# Fitting a nanobody to an acyl-CoA thioester hydrolase

How can one binder satisfy greasy, aromatic and acidic side chains lying close together? That is the problem at this site on a Marinilabiliaceae acyl-CoA thioester hydrolase, where strands are flanked by helices and charged loops. The structures and changes in binding described here are predictions, not measurements.

Target sequence: MRFSDVDGFGHINNGVYNDYYDLGRMYYMRDVLGWLPGDPARDDQLVVVHTETDFFRQIFLGQSIYVLTSVVDLGNRSLKMHQWLIEEGTDQPLSVCKSVMSCFRRSTGTSFPLPDEWRKAINNFETPR

Starting nanobody: QVQLVESGGGLVQAGGSLRLSCAASGFTIIRALVAWYRQAPGKEREWVAAISPLGGDTRYADSVKGRFTISRDNAKNTVYLQMNSLKPEDTAVYYCNVIRIGRDPELERYWGQGTQVTVSA

Backbone model:
Amino acid sequence: MRFSDVDGFGHINNGVYNDYYDLGRMYYMRDVLGWLPGDPARDDQLVVVHTETDFFRQIFLGQSIYVLTSVVDLGNRSLKMHQWLIEEGTDQPLSVCKSVMSCFRRSTGTSFPLPDEWRKAINNFETPR
Amino acid sequence: QVQLVESGGGLVQAGGSLRLSCAASGFTIIRALVAWYRQAPGKEREWVAAISPLGGDTRYADSVKGRFTISRDNAKNTVYLQMNSLKPEDTAVYYCNVIRIGRDPELERYWGQGTQVTVSA
Repeated sequence: MRFSDVDGFGHINNGVYNDYYDLGRMYYMRDVLGWLPGDPARDDQLVVVHTETDFFRQIFLGQSIYVLTSVVDLGNRSLKMHQWLIEEGTDQPLSVCKSVMSCFRRSTGTSFPLPDEWRKAINNFETPR
Repeated sequence: QVQLVESGGGLVQAGGSLRLSCAASGFTIIRALVAWYRQAPGKEREWVAAISPLGGDTRYADSVKGRFTISRDNAKNTVYLQMNSLKPEDTAVYYCNVIRIGRDPELERYWGQGTQVTVSA
């Protein structure tokens, strides 16, 4: 889906939502998993393979938005995330996104099991304290 | 149980400084969007500043930009609002607000009880 696309919802900047959700996932991988973007030796990847997005309110150009990201399920070779977009100033929910990420090797294009170190990091972060 | 406790309010002369604290228990503050709101008598509650989860991006209302600084100390599970160059119009009850992803996973919002800031001319 490109930024300029208009879907059946009448949104003119649908790609802006995806950019926020992408940033949220990147922050999660960096801050929870220790995954350092730009490392050319990194063959193990988490890639988005499915998304479902609900839109509650319109987003306008120039509006300030926060993204919240949580992992809600761990599979053998994948994980599920729920993310919310929140409007600055009002803290009202604008959108929710449910996504699936899969473990993929760049070099072979094949999947691998979610590493134990990633499972432990995610479980530790997601456990209520 | 999630609890938020604000502290650090008080009476200060115009031009003075105060630091407010929002201490969280029952969850880890780095996981949440934390905002400060304030409410003066007879006025609606207004947003003041916020710090995003994980990445720690900060944002400010125009009325406080350059004077107030929000920060987070993850080791103490606490968010601060440093208020400098205080003006009488900053007089209000200041509230900490947390938005986080809870169980099953639902968006959850919590408020503290508030701390009074009074700025005398």

Numbering runs sequentially along each chain, not by an antibody scheme. Each round mutates the parent, the best nanobody so far.

## Round 1

Problem: Assess whether p.Leu33Met + p.Leu107Tyr damages predicted binding.

Solution: It does, and the parent stays. Leu33 in CDR1 rests against target Tyr66 and Ile86, and Leu107 in CDR3 against target Trp84, Ile86 and Pro93. The variant has no reliable modelled pose, and neither mutation can be singled out.

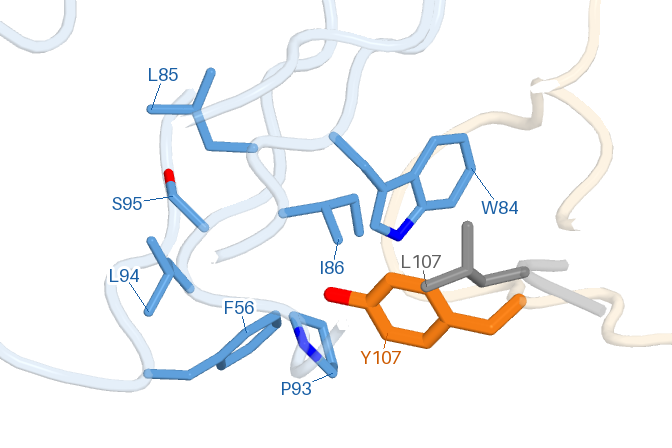
p.Leu107Tyr is overlaid on the parent's pose near Trp84, Ile86 and Pro93, with the old side chain gray, the new one orange and target residues blue. Dashes in these pictures mark polar contacts in a single prediction; the discussion ignores those that don't recur across predictions.

## Round 2

Problem: Is predicted binding gained or reduced with p.Ser52Thr + p.Leu107Trp?

Solution: Reduced, so both are dropped. Ser52 in CDR2 touches target Tyr66. Tryptophan may crowd Leu107's niche, but the pose is uncertain and threonine could also contribute.

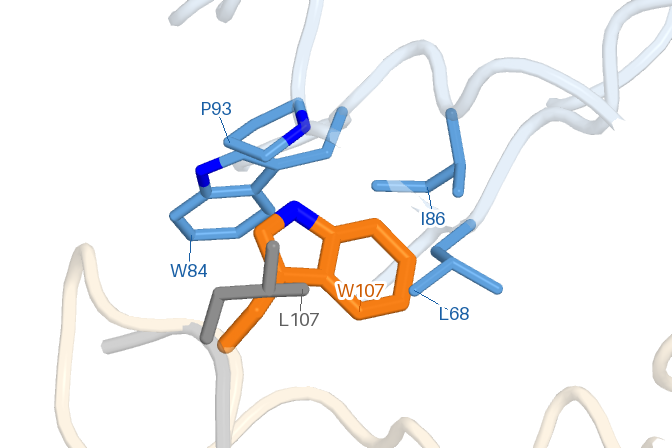
p.Leu107Trp is overlaid on the parent's pose near target Trp84, Ile86 and Pro93.

## Round 3

Problem: Does p.Gly102Asp + p.Pro105Tyr reduce predicted binding?

Solution: Yes, and the parent is kept. In CDR3, Gly102 has no lasting contact, while Pro105 meets target Val72 and His82. Either replacement might reshape the loop, but no dependable pose shows how.

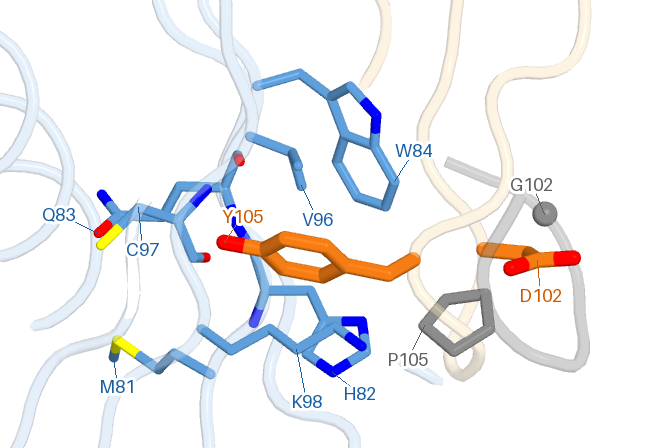
p.Pro105Tyr and p.Gly102Asp are overlaid on the parent's pose near target His82 and Trp84.

## Round 4

Problem: Does p.Ile101Leu improve predicted binding?

Solution: No, it makes it worse and is discarded. Ile101 in CDR3 lies across target Leu68, Thr69, Ser70 and Trp84. Leucine, though equally greasy, gives no trustworthy pose, suggesting that shape matters here.

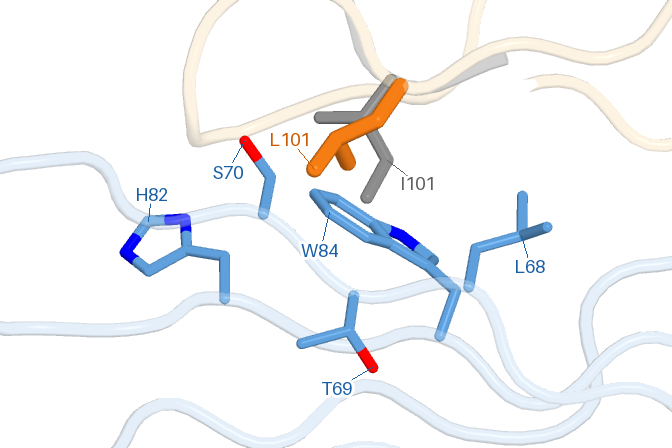
p.Ile101Leu is overlaid on the parent's pose near target Leu68, Ser70 and Trp84.

## Round 5

Problem: With p.Arg109Ser, would you expect a stronger or weaker binder?

Solution: Weaker, so arginine stays. This CDR3 residue forms a salt bridge with target Asp91 and hydrogen-bonds to its backbone. The variant's pose is unresolved, but short, neutral serine probably cannot take over that role.

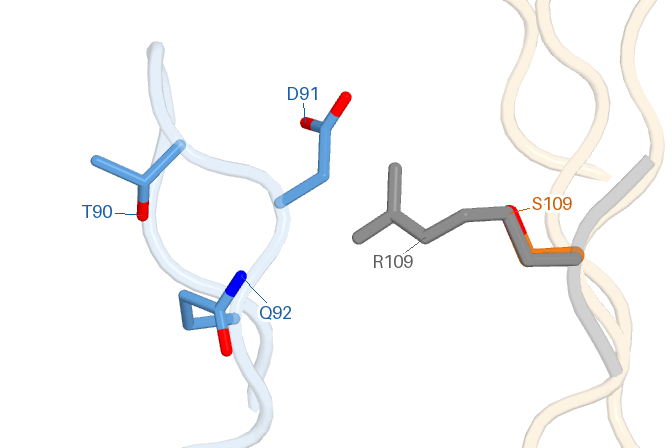
p.Arg109Ser is overlaid on the parent's pose near target Asp91.

## Round 6

Problem: Estimate whether p.Pro105Gly improves, impairs or maintains binding.

Solution: It likely improves it greatly, and becomes the parent. Proline's contacts with target Val72 and His82 give way to backbone hydrogen bonds with His82 and Trp84. Glycine's flexibility and free backbone NH plausibly let the loop settle closer. Binder Tyr37 loses its hydrogen bond to the target's Gly89 backbone.

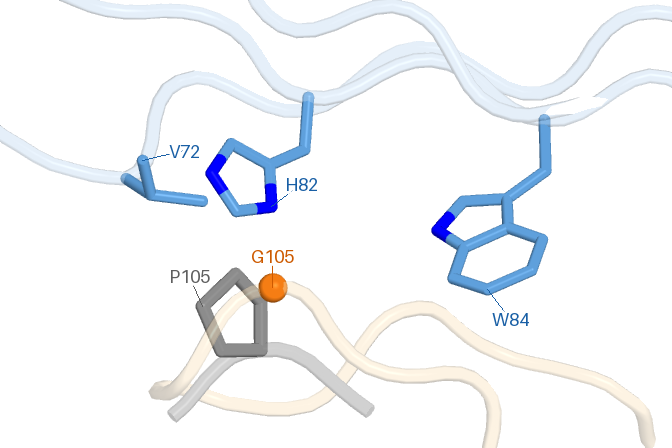
p.Pro105Gly is shown with target Val72, His82 and Trp84.

## Round 7

Problem: Assess whether p.Leu33Lys damages predicted binding.

Solution: It doesn't; binding improves, and lysine is carried forward. It keeps contact with target Tyr66 and trades Ile86 for salt bridges to Glu88 and Asp91, which probably explains the gain. Binder Trp47 also hydrogen-bonds to Glu88. Binder Ser52 and Arg59 leave target Tyr66, and binder Tyr37 no longer presses against Asp91.

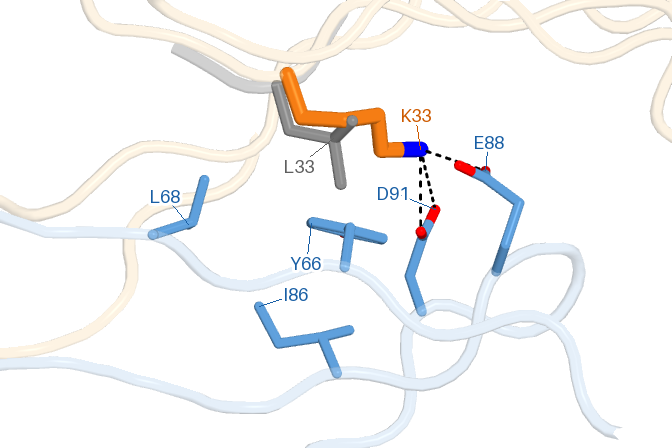
p.Leu33Lys is shown with target Tyr66, Glu88 and Asp91.

## Round 8

Problem: Is predicted binding gained or reduced with p.Lys33Phe?

Solution: Sharply reduced, so lysine remains. No credible pose emerges. Phenylalanine might seem to suit target Tyr66, but it cannot pair with the charges of Glu88 and Asp91.

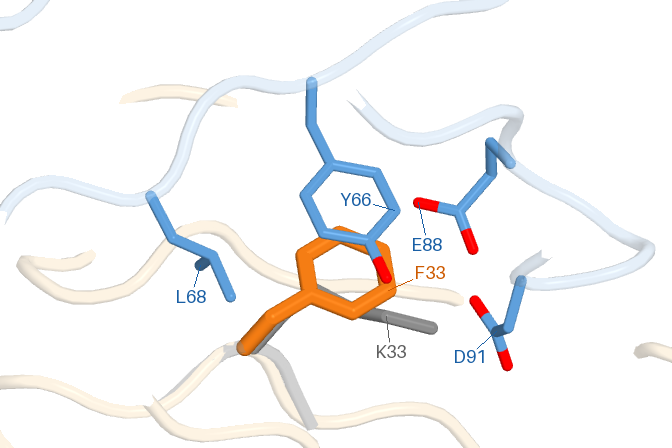
p.Lys33Phe is overlaid on the parent's pose near target Tyr66, Glu88 and Asp91.

## Round 9

Problem: Does p.Gly105His + p.Arg109Met reduce predicted binding?

Solution: Yes, severely, and neither is kept. Histidine touches target Val72 and His82 but lacks glycine's backbone hydrogen bonds. Methionine only grazes target Asp91, losing the bond to its backbone. Either loss could outweigh binder Arg103's new contact with target Pro128.

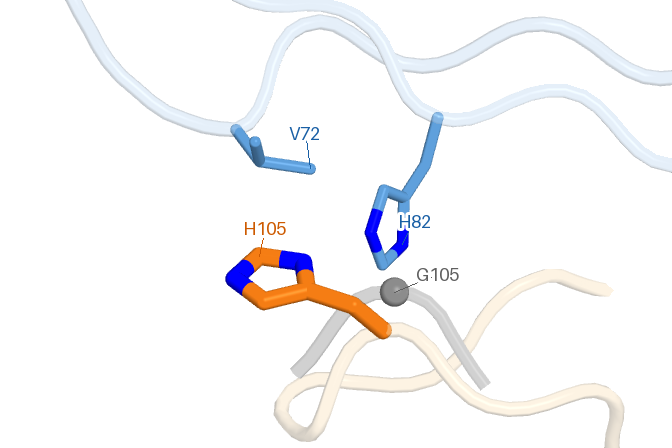
p.Gly105His is shown with target Val72 and His82.

## Round 10

Problem: Does p.Leu107Ala improve predicted binding?

Solution: No, it makes it far worse, and leucine stays. Alanine still reaches target Trp84 but not Ile86 or Pro93, probably leaving this hydrophobic niche underfilled.

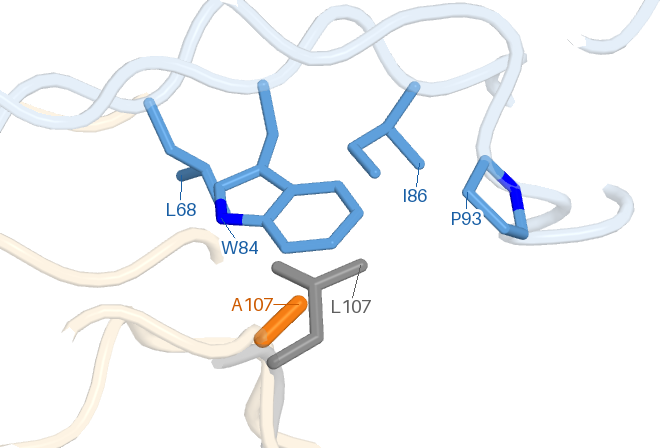
p.Leu107Ala is shown with target Trp84, Ile86 and Pro93.

## Round 11

Problem: With p.Arg31Pro + p.Asn97Gln, would you expect a stronger or weaker binder?

Solution: Much weaker, so the parent stands. Arg31 in CDR1 contacts target Phe125 and holds Glu126 by a salt bridge and a hydrogen bond to its backbone. Proline keeps only Phe125 and may constrain the loop. CDR3 position 97 skims target Asp91 before and after, though its effect is not isolated.

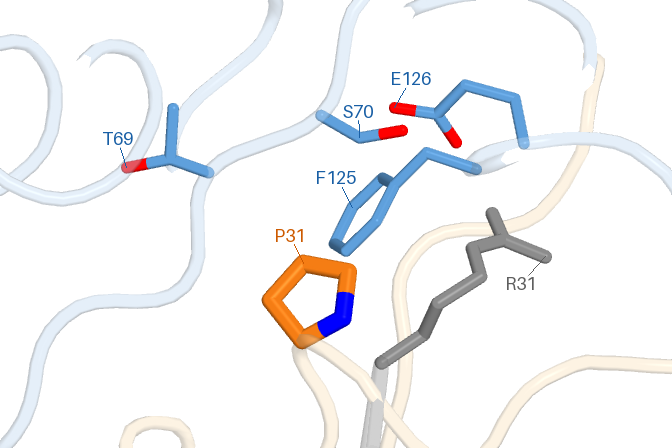
p.Arg31Pro is shown with target Phe125 and Glu126.

## Round 12

Problem: Estimate whether p.Gly26Gln + p.Ile101Asn improves, impairs or maintains binding.

Solution: It likely maintains it, and the parent is retained. CDR1 position 26 loses its faint contact with target Pro128 and Arg129. Asn101 gives up target Leu68 and Thr69 but hydrogen-bonds to Ser70 and Trp84, so polar bonds may compensate for lost hydrophobic contact.

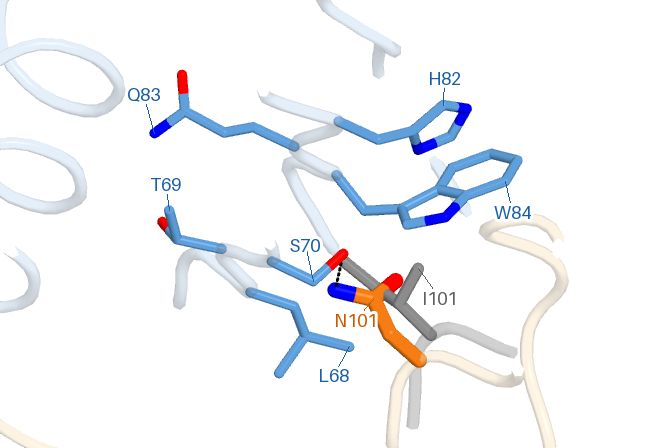
p.Ile101Asn is shown with target Leu68, Ser70 and Trp84.

## Round 13

Problem: Assess whether p.Thr28Arg + p.Ile99Leu damages predicted binding.

Solution: It does, and both are dropped. In CDR1, Thr28 only brushes the target's tail, whereas arginine meets Phe125 and hydrogen-bonds to the backbone of Asn124 and Thr127. In CDR3, Leu99 adds target Leu68 and Ile86 to its Asp91 contact, and binder Arg109 regains its Asp91 salt bridge. These richer contacts leave the decline unexplained.

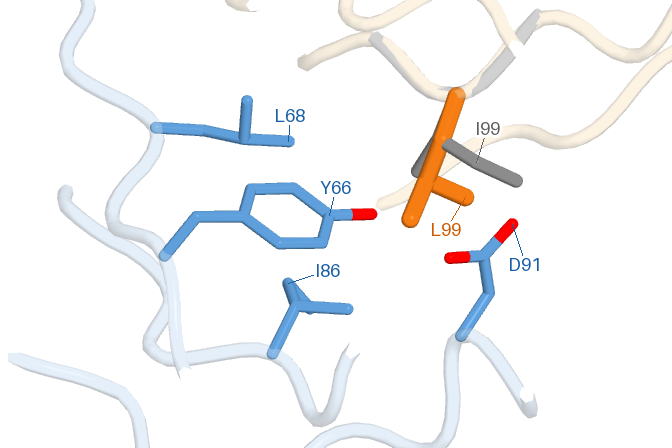
p.Ile99Leu is shown with target Leu68, Ile86 and Asp91.

## Round 14

Problem: Is predicted binding gained or reduced with p.Lys33Ala?

Solution: Greatly reduced, so lysine is kept. Alanine still touches target Tyr66, but the salt bridges to Glu88 and Asp91 vanish, as does binder Trp47's hydrogen bond to Glu88. This again points to the value of the positive charge.

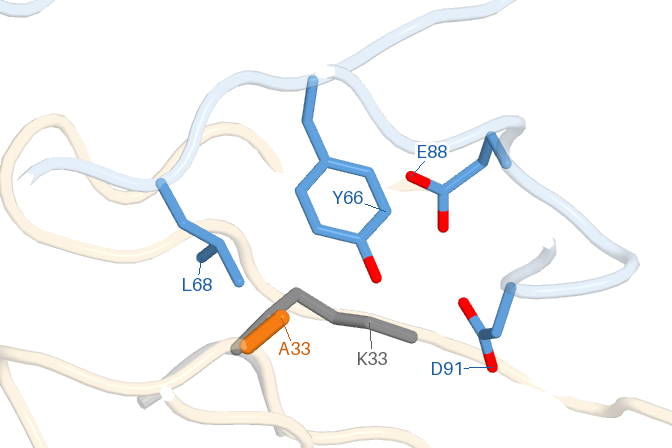
p.Lys33Ala is shown with target Tyr66, Glu88 and Asp91.

## Round 15

Problem: Does p.Leu107Ser reduce predicted binding?

Solution: Yes, heavily, and it is discarded. The variant cannot be placed with confidence. Small, polar serine is presumably a poor substitute for leucine among target Trp84, Ile86 and Pro93.

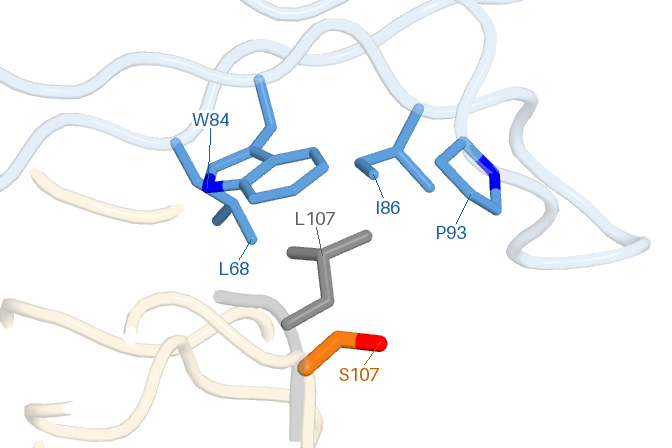
p.Leu107Ser is overlaid on the parent's pose near target Trp84, Ile86 and Pro93.

## Round 16

Problem: Does p.Arg31Leu + p.Ile99Val improve predicted binding?

Solution: Yes, and both enter the parent. Leu31 gives up target Glu126 and nestles against Tyr28 and Phe125, while Val99 keeps touching Asp91. Binder Thr28 now contacts Phe125 and hydrogen-bonds to its backbone, and binder Asn77 bonds to target Arg129. Binder Tyr37 loses its hydrogen bond to Asp91, and binder Leu54 leaves Phe125. Leucine may suit the aromatic patch, but the credit belongs to the pair.

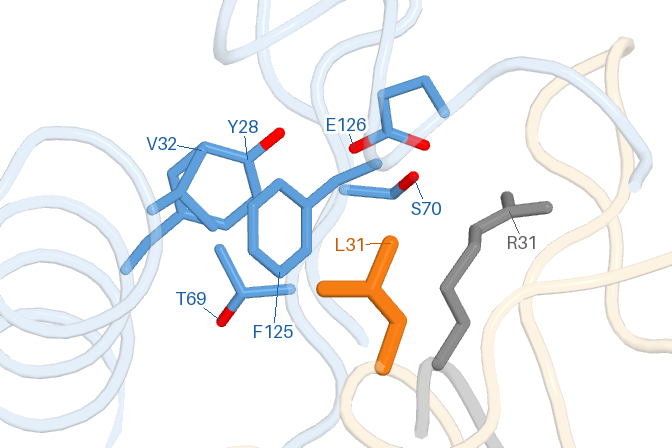
p.Arg31Leu is shown with target Tyr28, Phe125 and Glu126.

## Round 17

Problem: With p.Gly55Tyr, would you expect a stronger or weaker binder?

Solution: Neither; it is comparable and is not adopted. Gly55 in CDR2 lightly touches target Tyr27, Arg30 and Asp31. Tyrosine leans against Tyr27, apparently adding little.

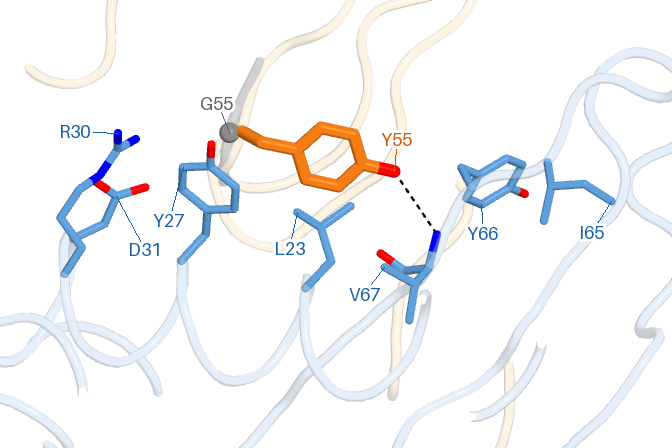
p.Gly55Tyr is shown with target Tyr27, Arg30 and Asp31.

## The best design

The round 16 nanobody carries p.Arg31Leu + p.Leu33Lys + p.Ile99Val + p.Pro105Gly. It is predicted to bind far better than the starting design, with a confidently modelled interface.

Final nanobody: QVQLVESGGGLVQAGGSLRLSCAASGFTIILAKVAWYRQAPGKEREWVAAISPLGGDTRYADSVKGRFTISRDNAKNTVYLQMNSLKPEDTAVYYCNVVRIGRDGELERYWGQGTQVTVSA

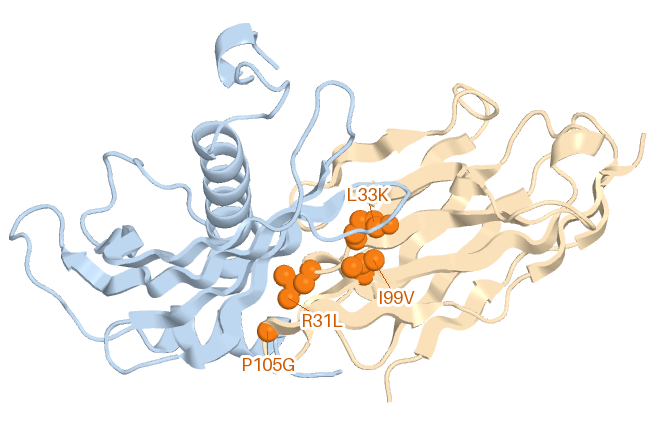
The final complex shows the target in pale blue, the binder in pale orange and the side chains that differ from the start as orange spheres.

## What this target wants

On the target's strands, the predictions favor glycine at binder position 105, whose backbone bonds to His82 and Trp84, and leucine at 107 to cover Trp84, Ile86 and Pro93. Isoleucine suits 101, where asparagine appears tolerated alongside another mutation.

At the target's acidic loop, they favor lysine at binder position 33 to bridge Glu88 and Asp91, and arginine at 109 to bond to Asp91's backbone. Binder Trp47 and Arg59 also hold Glu88, though neither was varied. Leucine at 31, facing target Tyr28 and Phe125, is favored together with valine at 99.

They disfavor uncharged residues at 33, serine at 109, leucine at 101, proline at 105 and small side chains at 107. Aromatic residues at 105 or 107 and proline at 31 also warrant caution, although each was tried only with a second mutation.